# Fitting an antibody Fv to a plant RING1-like ligase

This site asks a binder to handle several kinds of chemistry at once. A tryptophan and an isoleucine on a helix lie beside loops that mix nonpolar side chains with charges and exposed backbone. An antibody has to cover the greasy parts without stripping water from polar groups it cannot pair. The target is an E3 ubiquitin-protein ligase RING1-like protein from Cinnamomum micranthum f. kanehirae.

Target sequence: MAATTSPESYAPSTCPVDLFFDLDLALTTEEKPASGNPSPDSYVSGMPWDLSAAGICTVCMEEFGAGRGAKRMPCCHVYHDTCISTWLVIDRSCPLCRLPITF

Starting Fv: VH: QVQLVQSGAEVKKPGASVKVSCKASGYSLIIDTIHWVRQAPGQGLEWMGRINVLTDTTKYAPRLQDRVTMTRDTSTSTVYMELSSLRSEDTAVYYCARQEIFADDGSYSFDYWGQGTTVTVSS VL: DVVMTQSPLSLPVTLGQPASISCKSSQSLVNSNGYSGLNWFQQRPGQSPRRLIYKISSRASGVPDRFSGSGSGTDFTLKISRVEAEDVGVYYCMQESPSSSTFGQGTRLEIK

Predicted structure:
């Protein structure tokens, strides 16, 4: 199956909401705001919350729960906001899949 | 390469404390979780606890939580395990072991263990 | 607390033959991320332990493919398809959870 390398199949499996309106991006050519902000805290504050996240944050090995919500990475992996903020000071990538994060 | 180097053997009297160090070599110890595991002579492995170096959070085995403290010093890439109120039953080899953060496919999932630190508690 | 129970505790095996070690937990080891904190370790005589298997069935780097792990829920198994002389040692299962970790008692594998 040579066509199995098509890229559209691997992004939607973990992050359906963020990819739903690629048409809006193509039509408006909106500049991504805050791309020049160097702070991990600022970047993480702009990340979407995942209000339905279950399980554990692999950075701290603690459960998601009340008072400690999850932030969703562009790769759709989720972490506590404080945990991913701390990680991004050290390494600008997803802890699990190592996908680079530019900011 | 990555190594965990532990402090040397200790001989202690009952009631004293011991503090064992575990120093990462070959990389900066910032993102890992370090486990401490001990093994009394002729016995199996006993998990003592872990410290998440990135978040500075700890979990201890319930049987030891009143006597064990784990700390980190990221500037020296070192974690420490301190066991207080020592008894003869605490005589063991004490190991540190690293847990990497897993990738979803497991490609970065492997452990490194320190060489062990013998602690002897005798009156 | 989760109790991990291994059987057998002593396992004499003829070279070249398969070996199987059972590990049972007092509670189910399923988490909601699909991550299962069931590990297997090998301790050769006089050495520090090393990890063989993580997440029930994934082999750690450098571990020969004759080692395999399986199981779910409360019942787990480590298999060695063909035992070699270098496999002598003690094998431990370990559960890993957000609150704690625990080892089984160990299984001593010997060549008979």
């Amino acid at each position: 199956m040579a066509a199995t390398t098509s890229p559209e199949s691997y992004a939607p499996s973990t992050c359906p909401v963020d990819l739903f309106f690629d048409l809006d991006l193509a039509l408006t050519t909106e500049e991504k705001p805050a791309s020049g902000n160097p702070s991990p805290d600022s970047y993480v504050s702009g990340m979407p919350w995942d209000l339905s996240a279950a399980g554990i944050c692999t950075v701290c090995m603690e459960e998601f729960g009340a008072g400690r919500g999850a932030k969703r990475m562009p790769c759709c992996h989720v972490y506590h906001d404080t945990c991913i903020s701390t990680w991004l000071v050290i390494d600008r990538s997803c802890p699990l899949c190592r996908l680079p994060i530019t900011f | 390469q990555v190594q965990l180097v532990q402090s040397g053997a200790e001989v202690k009297k009952p009631g004293a404390s011991v503090k064992v160090s575990c120093k990462a070599s070959g990389y900066s110890l910032i993102i890992d979780t370090i486990h401490w595991v001990r093994q009394a002579p002729g016995q199996g492995l006993e998990w003592m606890g872990r410290i998440n170096v990135l978040t500075d959070t700890t979990k201890y085995a319930p049987r030891l939580q009143d006597r064990v403290t784990m700390t980190r010093d990221t500037s020296t890439s070192t974690v420490y395990m301190e066991l207080s109120s020592l008894r003869s039953e605490d005589t063991a080899v004490y190991y540190c072991a690293r847990q990497e953060i897993f990738a979803d496919d497991g490609s970065y999932s492997f452990d490194y263990w320190g060489q062990g630190t013998t602690v002897t508690v005798s009156s | 607390d989760v109790v991990m129970t291994q059987s057998p505790l002593s396992l004499p095996v003829t070279l070249g033959q398969p070996a199987s070690i059972s590990c049972k937990s007092s509670q189910s080891l399923v988490n909601s991320n699909g991550y299962s904190g069931l590990n297997w370790f090998q301790q050769r005589p006089g050495q520090s332990p090393r990890r063989l298997i993580y997440k029930i069935s994934s082999r750690a780097s450098g571990v020969p493919d004759r080692f395999s792990g399986s199981g779910s829920g409360t019942d787990f198994t480590l298999k060695i398809s063909r035992v070699e002389a270098e496999d002598v040692g003690v094998y431990y299962c370990m559960q890993e959870s957000p609150s704690s970790s625990t080892f089984g008692q160990g299984t001593r594998l010997e060549i008979k």

Every structure and binding effect described here is a computed prediction, and none has been measured. Numbering is sequential along each chain. Antibody residues are marked VH or VL, and unmarked residues belong to the target.

In the starting model, VH I30, VH I31, VH L54 and VH I101 gather around the helical patch formed by target T86, W87 and I90. VH N52 hydrogen-bonds to the backbone of V59, and VH K59 forms a salt bridge with E62. VL N33 lies against G55 and hydrogen-bonds to the backbone of I56, a residue that VL P98 also contacts. This Fv is the first running best.

## 1. VH K to V at position 59

A short, neutral side chain replaces the CDR-H2 lysine that pairs with target E62. The edit is predicted to weaken binding and is dropped. The model cannot place this design reliably, but valine cannot form a salt bridge, so the lost charge pair is the likely cost.

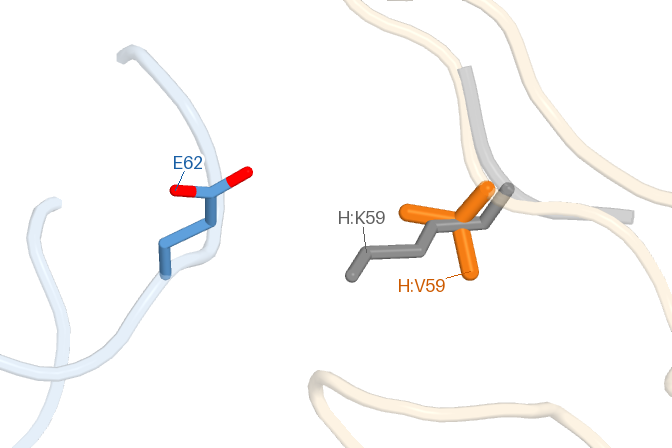
VH K to V at position 59 beside target E62, with the old side chain gray, the new one orange and the target blue. In every panel, a dashed line is a polar contact in that particular model; the text goes by what most predictions agree on, which may be fewer bonds.

## 2. VH L to Y at position 54

This CDR-H2 leucine rests against T86 and W87 on the target helix. With tyrosine in its place, the design is inferior by the score, and leucine stays. No dependable pose emerges. A long, rigid ring with a polar tip may be hard to accommodate where the leucine sits.

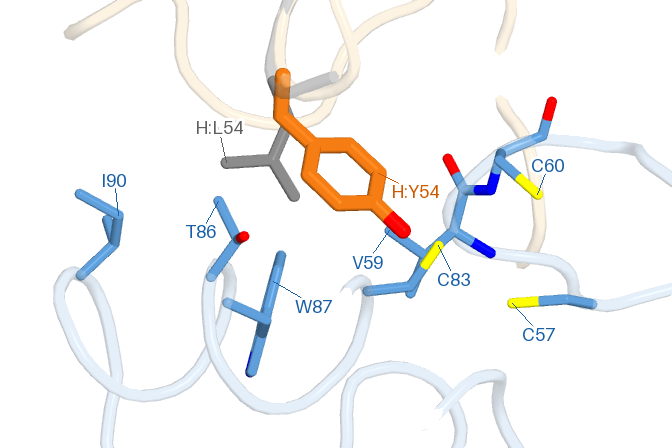
VH L to Y at position 54, laid onto the earlier pose, with target V59, C83, T86, W87 and I90 among the residues drawn.

## 3. VH N to D at position 52

Aspartate closely matches the shape of the CDR-H2 asparagine that hydrogen-bonds to the target V59 backbone. The modelled interface deteriorates, so the edit is discarded. The new geometry is uncertain, but the chemistry suggests a reason: aspartate lacks the amide's hydrogen-bond donor and would bring a negative charge close to backbone oxygen.

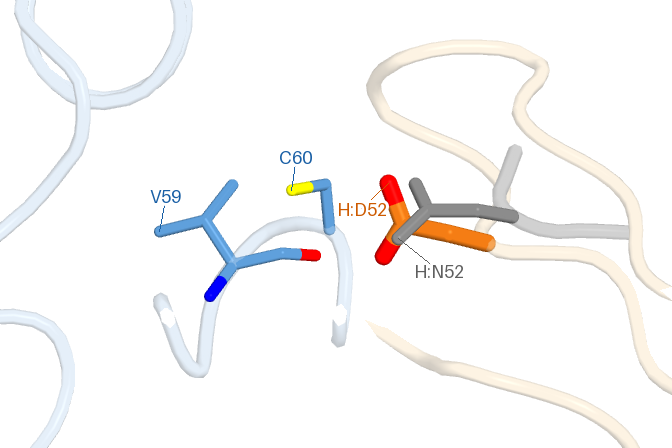
VH N to D at position 52, with target V59 and C60.

## 4. VH Q to I at position 99 and D to N at position 104

Both edits fall in CDR-H3, where the glutamine just grazes target M61 and the aspartate just grazes L96. Together they are predicted to impair binding, and neither is kept. With such faint original contacts and no trustworthy new pose, the result is unexplained and cannot be assigned to either edit.

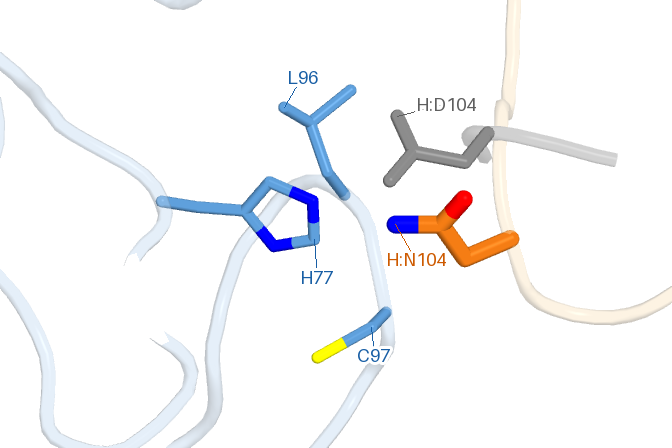
VH D to N at position 104, with target H77, L96 and C97.

## 5. VL S to T at position 32

This edit adds a methyl group to a CDR-L1 serine that brushes target G55. Predicted binding is essentially unchanged, and the start remains the running best. The pose shifts and the threonine makes no lasting contact, as might be expected at the rim of an interface.

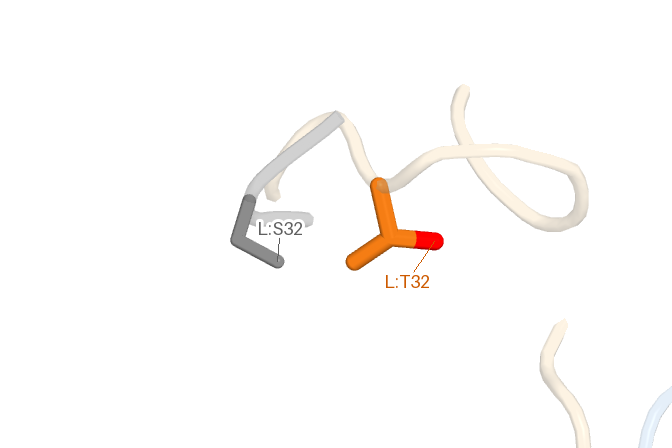
VL S to T at position 32, with the old binder laid onto the new pose and no target residue near enough to draw.

## 6. VH K to Y at position 59

Here tyrosine replaces the lysine partner of target E62. The design is inferior by the score and is set aside, with its pose unresolved. Tyrosine has more reach than valine and can donate a hydrogen bond, yet both fall short of lysine. That points to the positive charge as the useful property.

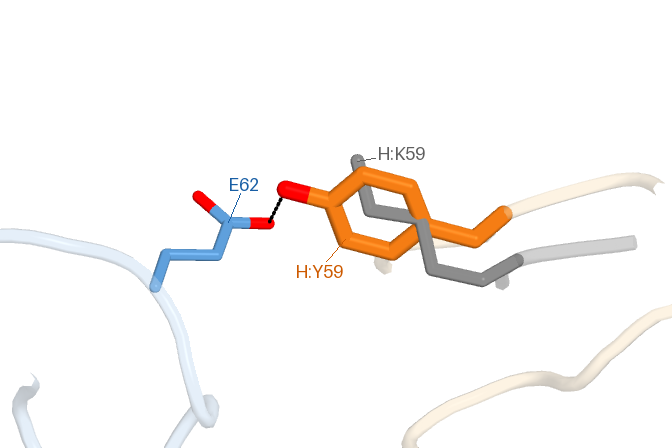
VH K to Y at position 59, with target E62.

## 7. VH L to Q at position 54 and F to I at position 102

The leucine against target T86 and W87 becomes polar, while a CDR-H3 phenylalanine that skims P95 and L96 becomes aliphatic. The pair is predicted to weaken binding and is not carried forward. There is no reliable pose to inspect. An amide is plausibly a poor partner for the helix's nonpolar face, though either edit could be responsible.

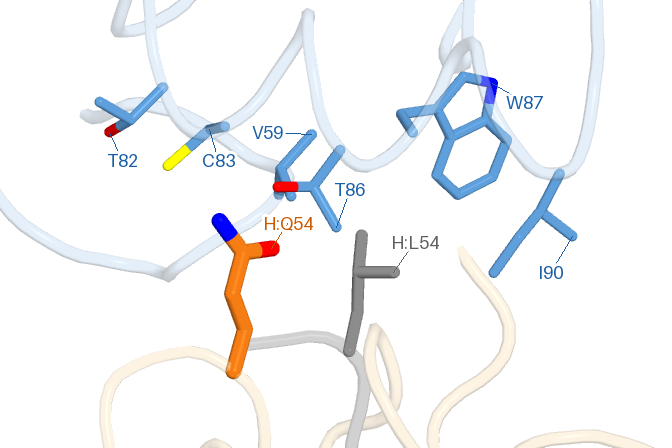
VH L to Q at position 54, with target V59, T82, C83, T86, W87 and I90.

## 8. VH L to I at position 54

Isoleucine moves the branch point of the side chain that meets target T86 and W87. The design is about level by the score, so the running best stands. In a shifted pose, the isoleucine contacts W87 and I90, VH I101 trades W87 for T58, and VH A103 settles against L96. One set of nonpolar contacts seems to substitute for another.

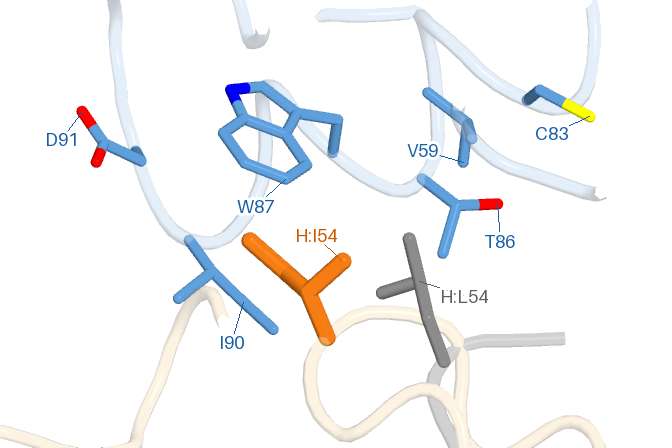
VH L to I at position 54, with target V59, C83, T86, W87, I90 and D91.

## 9. VL P to E at position 98

An acid replaces the CDR-L3 proline that leans on target I56. Predicted binding hardly moves, and the edit is not adopted. The glutamate still contacts I56 but comes close to the like charge of E63. The pose also shifts, with VH I101 moving from W87 to T58 and VH A103 meeting L96, which may offset any repulsion.

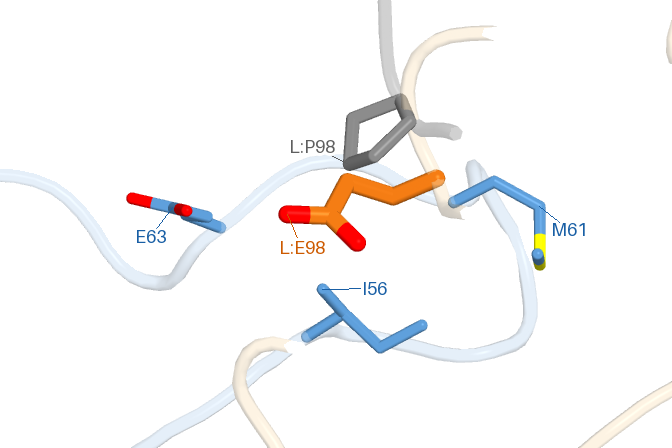
VL P to E at position 98, with target I56, M61 and E63.

## 10. VL P to W at position 98

The same proline beside target I56 now becomes tryptophan. The score does not separate this design from the running best, so proline stays. Where the ring would sit is unclear. Similar results for such different residues suggest that this position places few demands on its side chain.

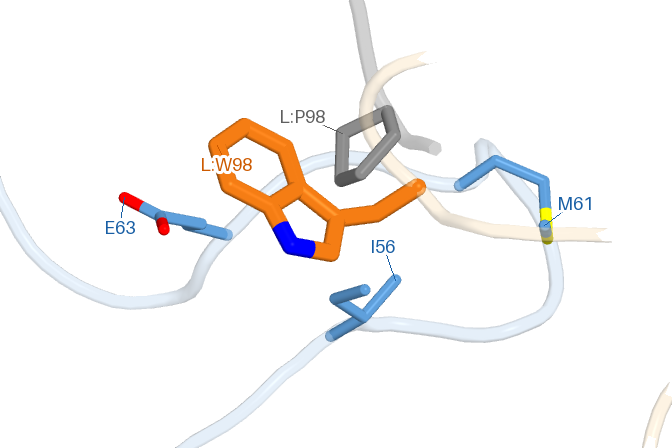
VL P to W at position 98, with target I56, M61 and E63.

## 11. VH L to V at position 54

Valine shortens the side chain facing target T86 and W87. The edit is predicted to leave binding much as it is and is not kept. The pose is doubtful, but the pattern so far suggests that branched aliphatic residues are roughly interchangeable here.

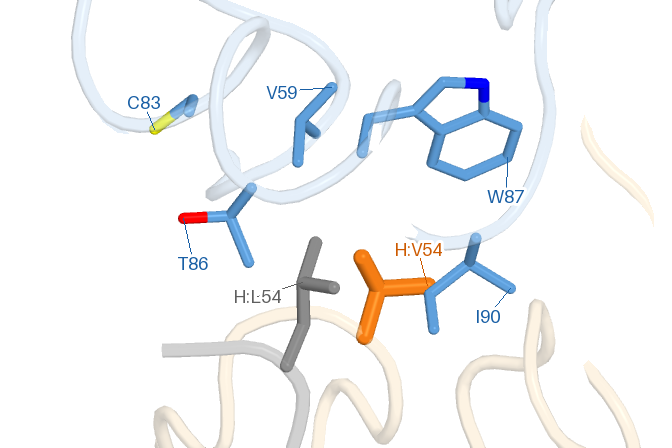
VH L to V at position 54, with target V59, C83, T86, W87 and I90.

## 12. VH Y to R at position 108

Arginine replaces a CDR-H3 tyrosine that has no persistent contact with the target. The modelled interface neither improves nor deteriorates, leaving the running best in place. The pose shifts and VH A103 meets target L96, but the arginine finds no stable partner, which probably explains the lack of effect.

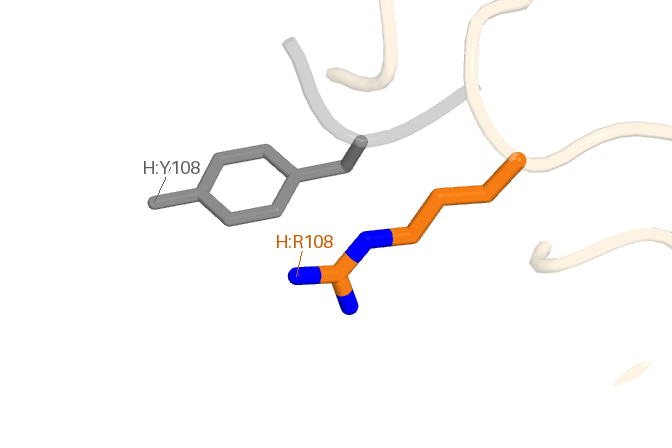
VH Y to R at position 108, with the old binder laid onto the new pose and no target residue near enough to draw.

## 13. VH A to R at position 103 and D to F at position 104

These neighbouring CDR-H3 residues each make only glancing contact with target L96. Enlarging both gives a design that is comparable by the score, and neither edit is retained. The phenylalanine lies against L96, while the arginine approaches the positive charge of R98. As the pose shifts, VH I31 loses I90 and VH I101 loses W87, so gains and losses may cancel.

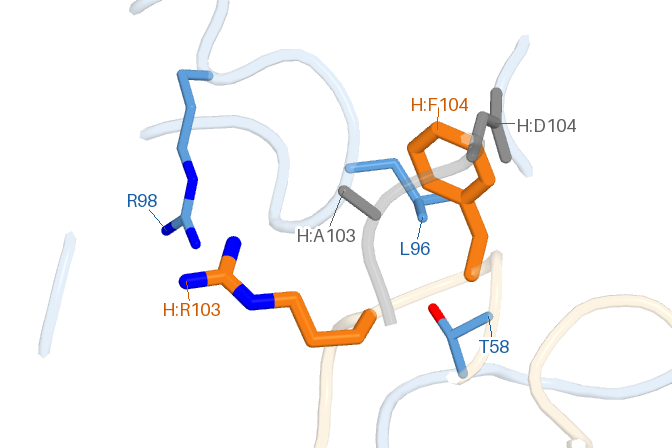
VH A to R at position 103 and D to F at position 104, with target T58, L96 and R98 and the old binder laid onto the new pose.

## 14. VH F to G at position 102

This edit removes the CDR-H3 ring that skims target P95 and L96. It is predicted to strengthen binding, and the design becomes the running best. The pose shifts, yet the glycine only brushes P95, L96 and R98, so direct contacts do not explain the gain. Shedding bulk, or allowing backbone angles that suit glycine, may help the loop settle against the target.

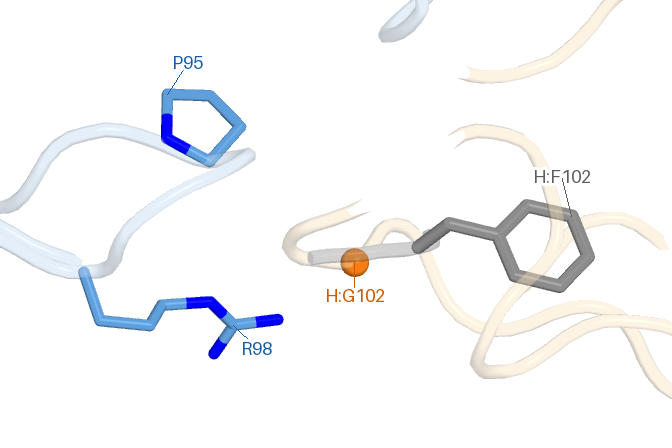
VH F to G at position 102, with target P95 and R98.

## 15. VH I to K at position 31

In the running best, this CDR-H1 isoleucine sits against target W87. With lysine there, the modelled interface improves greatly, and the edit is carried forward alongside VH G102. The lysine lies along W87, I90 and D91 and forms a salt bridge with D91, while VH L54 gains contact with I90. Lysine probably suits this spot because its methylene groups cover the nonpolar patch while its charged tip reaches the acid just beyond the helix.

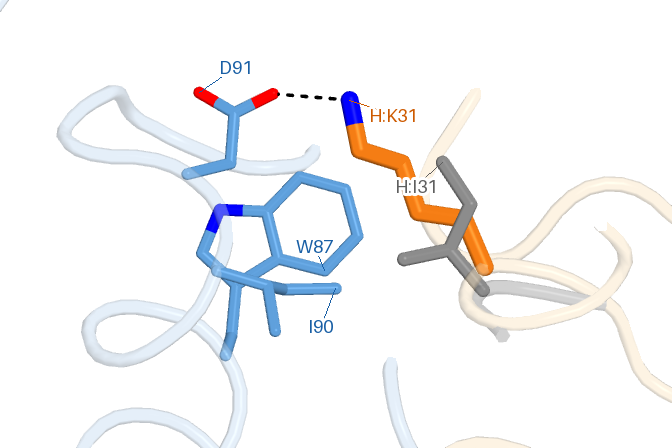
VH I to K at position 31, with target W87, I90 and D91.

## 16. VH T to L at position 55 and D to P at position 105

The CDR-H2 threonine scarcely reaches target V59, and the CDR-H3 aspartate has no consistent contact. The design with both edits is superior by the score and takes over as the running best. The leucine nestles among V59, C60, C83 and T86, spanning loop and helix. The proline rests on I56 and T58, while VL N33 loses contact with G55. Both new residues plausibly bury more nonpolar surface, and proline may also steady the loop, but their contributions cannot be separated.

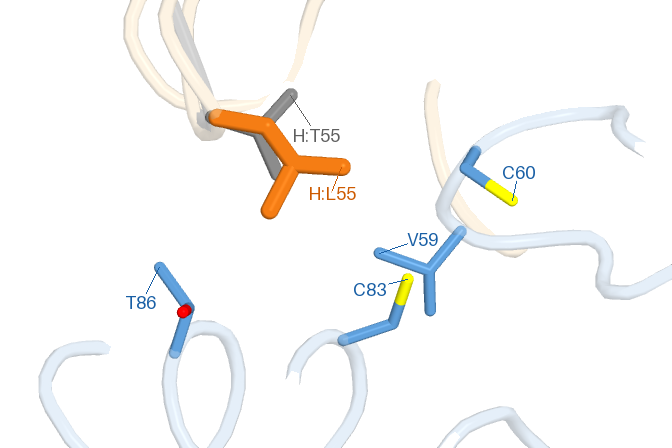
VH T to L at position 55, with target V59, C60, C83 and T86.

## 17. VH G to L at position 102

In the current running best, the glycine's backbone hydrogen-bonds with target T58, including a bond from main chain to main chain. Substituting leucine is predicted to impair binding, so glycine stays. The T58 bonds disappear, and the leucine merely grazes P95 and L96. The running best's salt bridge from VH E100 to R98 is also lost, as is the contact of VL Y35 with I56, although VL N31 and VL N33 now press against I56. A bulky side chain here seems to keep the loop backbone from its partner.

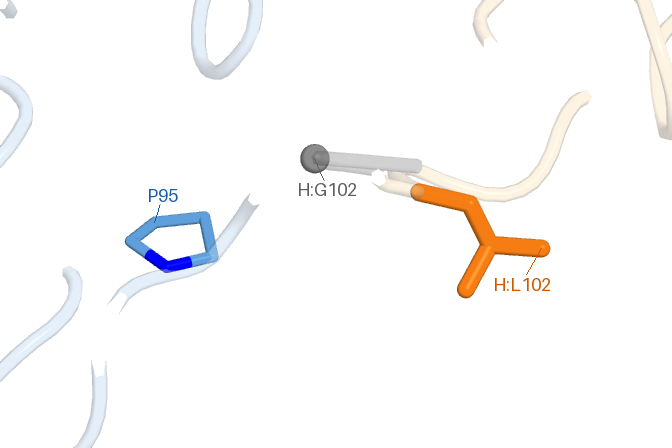
VH G to L at position 102, with target P95 and the old binder laid onto the new pose.

## 18. VH L to V at position 55 and G to F at position 102

One edit shortens the leucine among target V59, C60, C83 and T86. The other restores phenylalanine in place of the glycine bonded to T58. The modelled interface deteriorates sharply, and both are rejected. Valine keeps only C83 and T86. The phenylalanine contacts W87 and P95, but the T58 bonds are gone, VH E100 loses R98 and VL Y35 loses I56. The ring probably disrupts the loop much as leucine does in design 17. The shorter valine may add to the cost, though no design tests it alone.

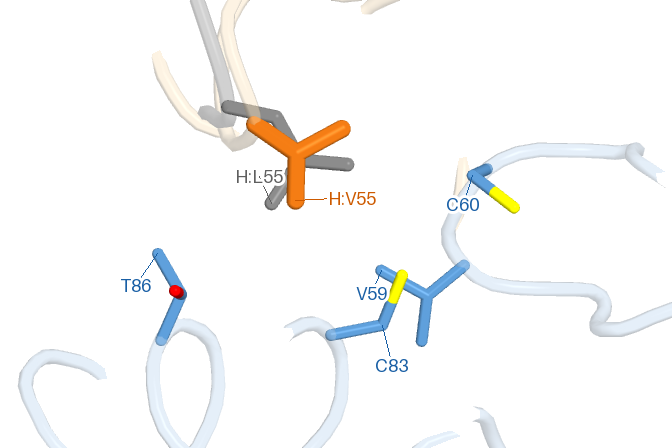
VH L to V at position 55, with target V59, C60, C83 and T86.

## The overall best design

Design 16 is the best of the series, far superior to the start by the score and with a confidently predicted interface. Its edits are all in VH: I to K at position 31, T to L at position 55, F to G at position 102 and D to P at position 105.

Final Fv: VH: QVQLVQSGAEVKKPGASVKVSCKASGYSLIKDTIHWVRQAPGQGLEWMGRINVLLDTTKYAPRLQDRVTMTRDTSTSTVYMELSSLRSEDTAVYYCARQEIGADPGSYSFDYWGQGTTVTVSS VL: DVVMTQSPLSLPVTLGQPASISCKSSQSLVNSNGYSGLNWFQQRPGQSPRRLIYKISSRASGVPDRFSGSGSGTDFTLKISRVEAEDVGVYYCMQESPSSSTFGQGTRLEIK

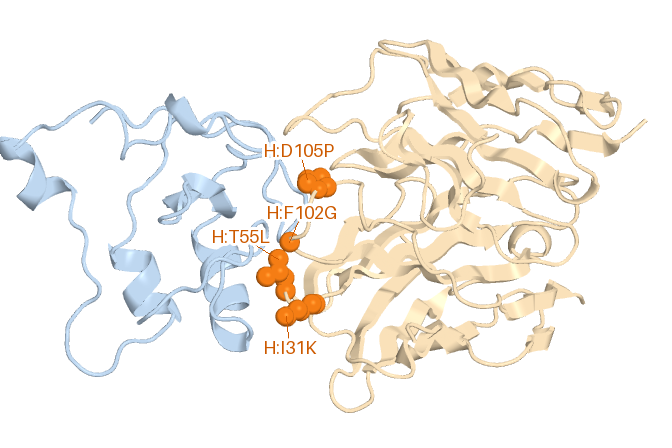
The whole final complex, with the target pale blue, the binder pale orange and the side chains that differ from the start as orange spheres.

## What this target wants from a binder

The predictions favor an aliphatic cover over the target helix and adjoining loop. VH I30, VH L54 and VH I101 surround T86, W87 and I90, and leucine, isoleucine or valine serves about equally at VH position 54 in the starting background. VH L55 and VH P105, favored as a pair, extend that cover across I56, T58, V59, C60 and C83.

Around this core, the models favor complementary charges. Lysine at VH position 31 both covers the helix and pairs with D91, and lysine at VH position 59 pairs with E62. VH R50 also pairs with E62, and VH E100 with R98, though no edit tests these two directly. The target backbone is best met by asparagine at VH position 52, facing V59, and by glycine at VH position 102, whose main chain bonds to T58. The VL positions tested, 32 and 98, appear to matter little.

The predictions argue against a neutral residue at VH position 59, an acid at VH position 52, and tyrosine or possibly glutamine at VH position 54. They also disfavor bulk at VH position 102, where the contacts a large side chain adds appear to be worth less than a close fit of the backbone.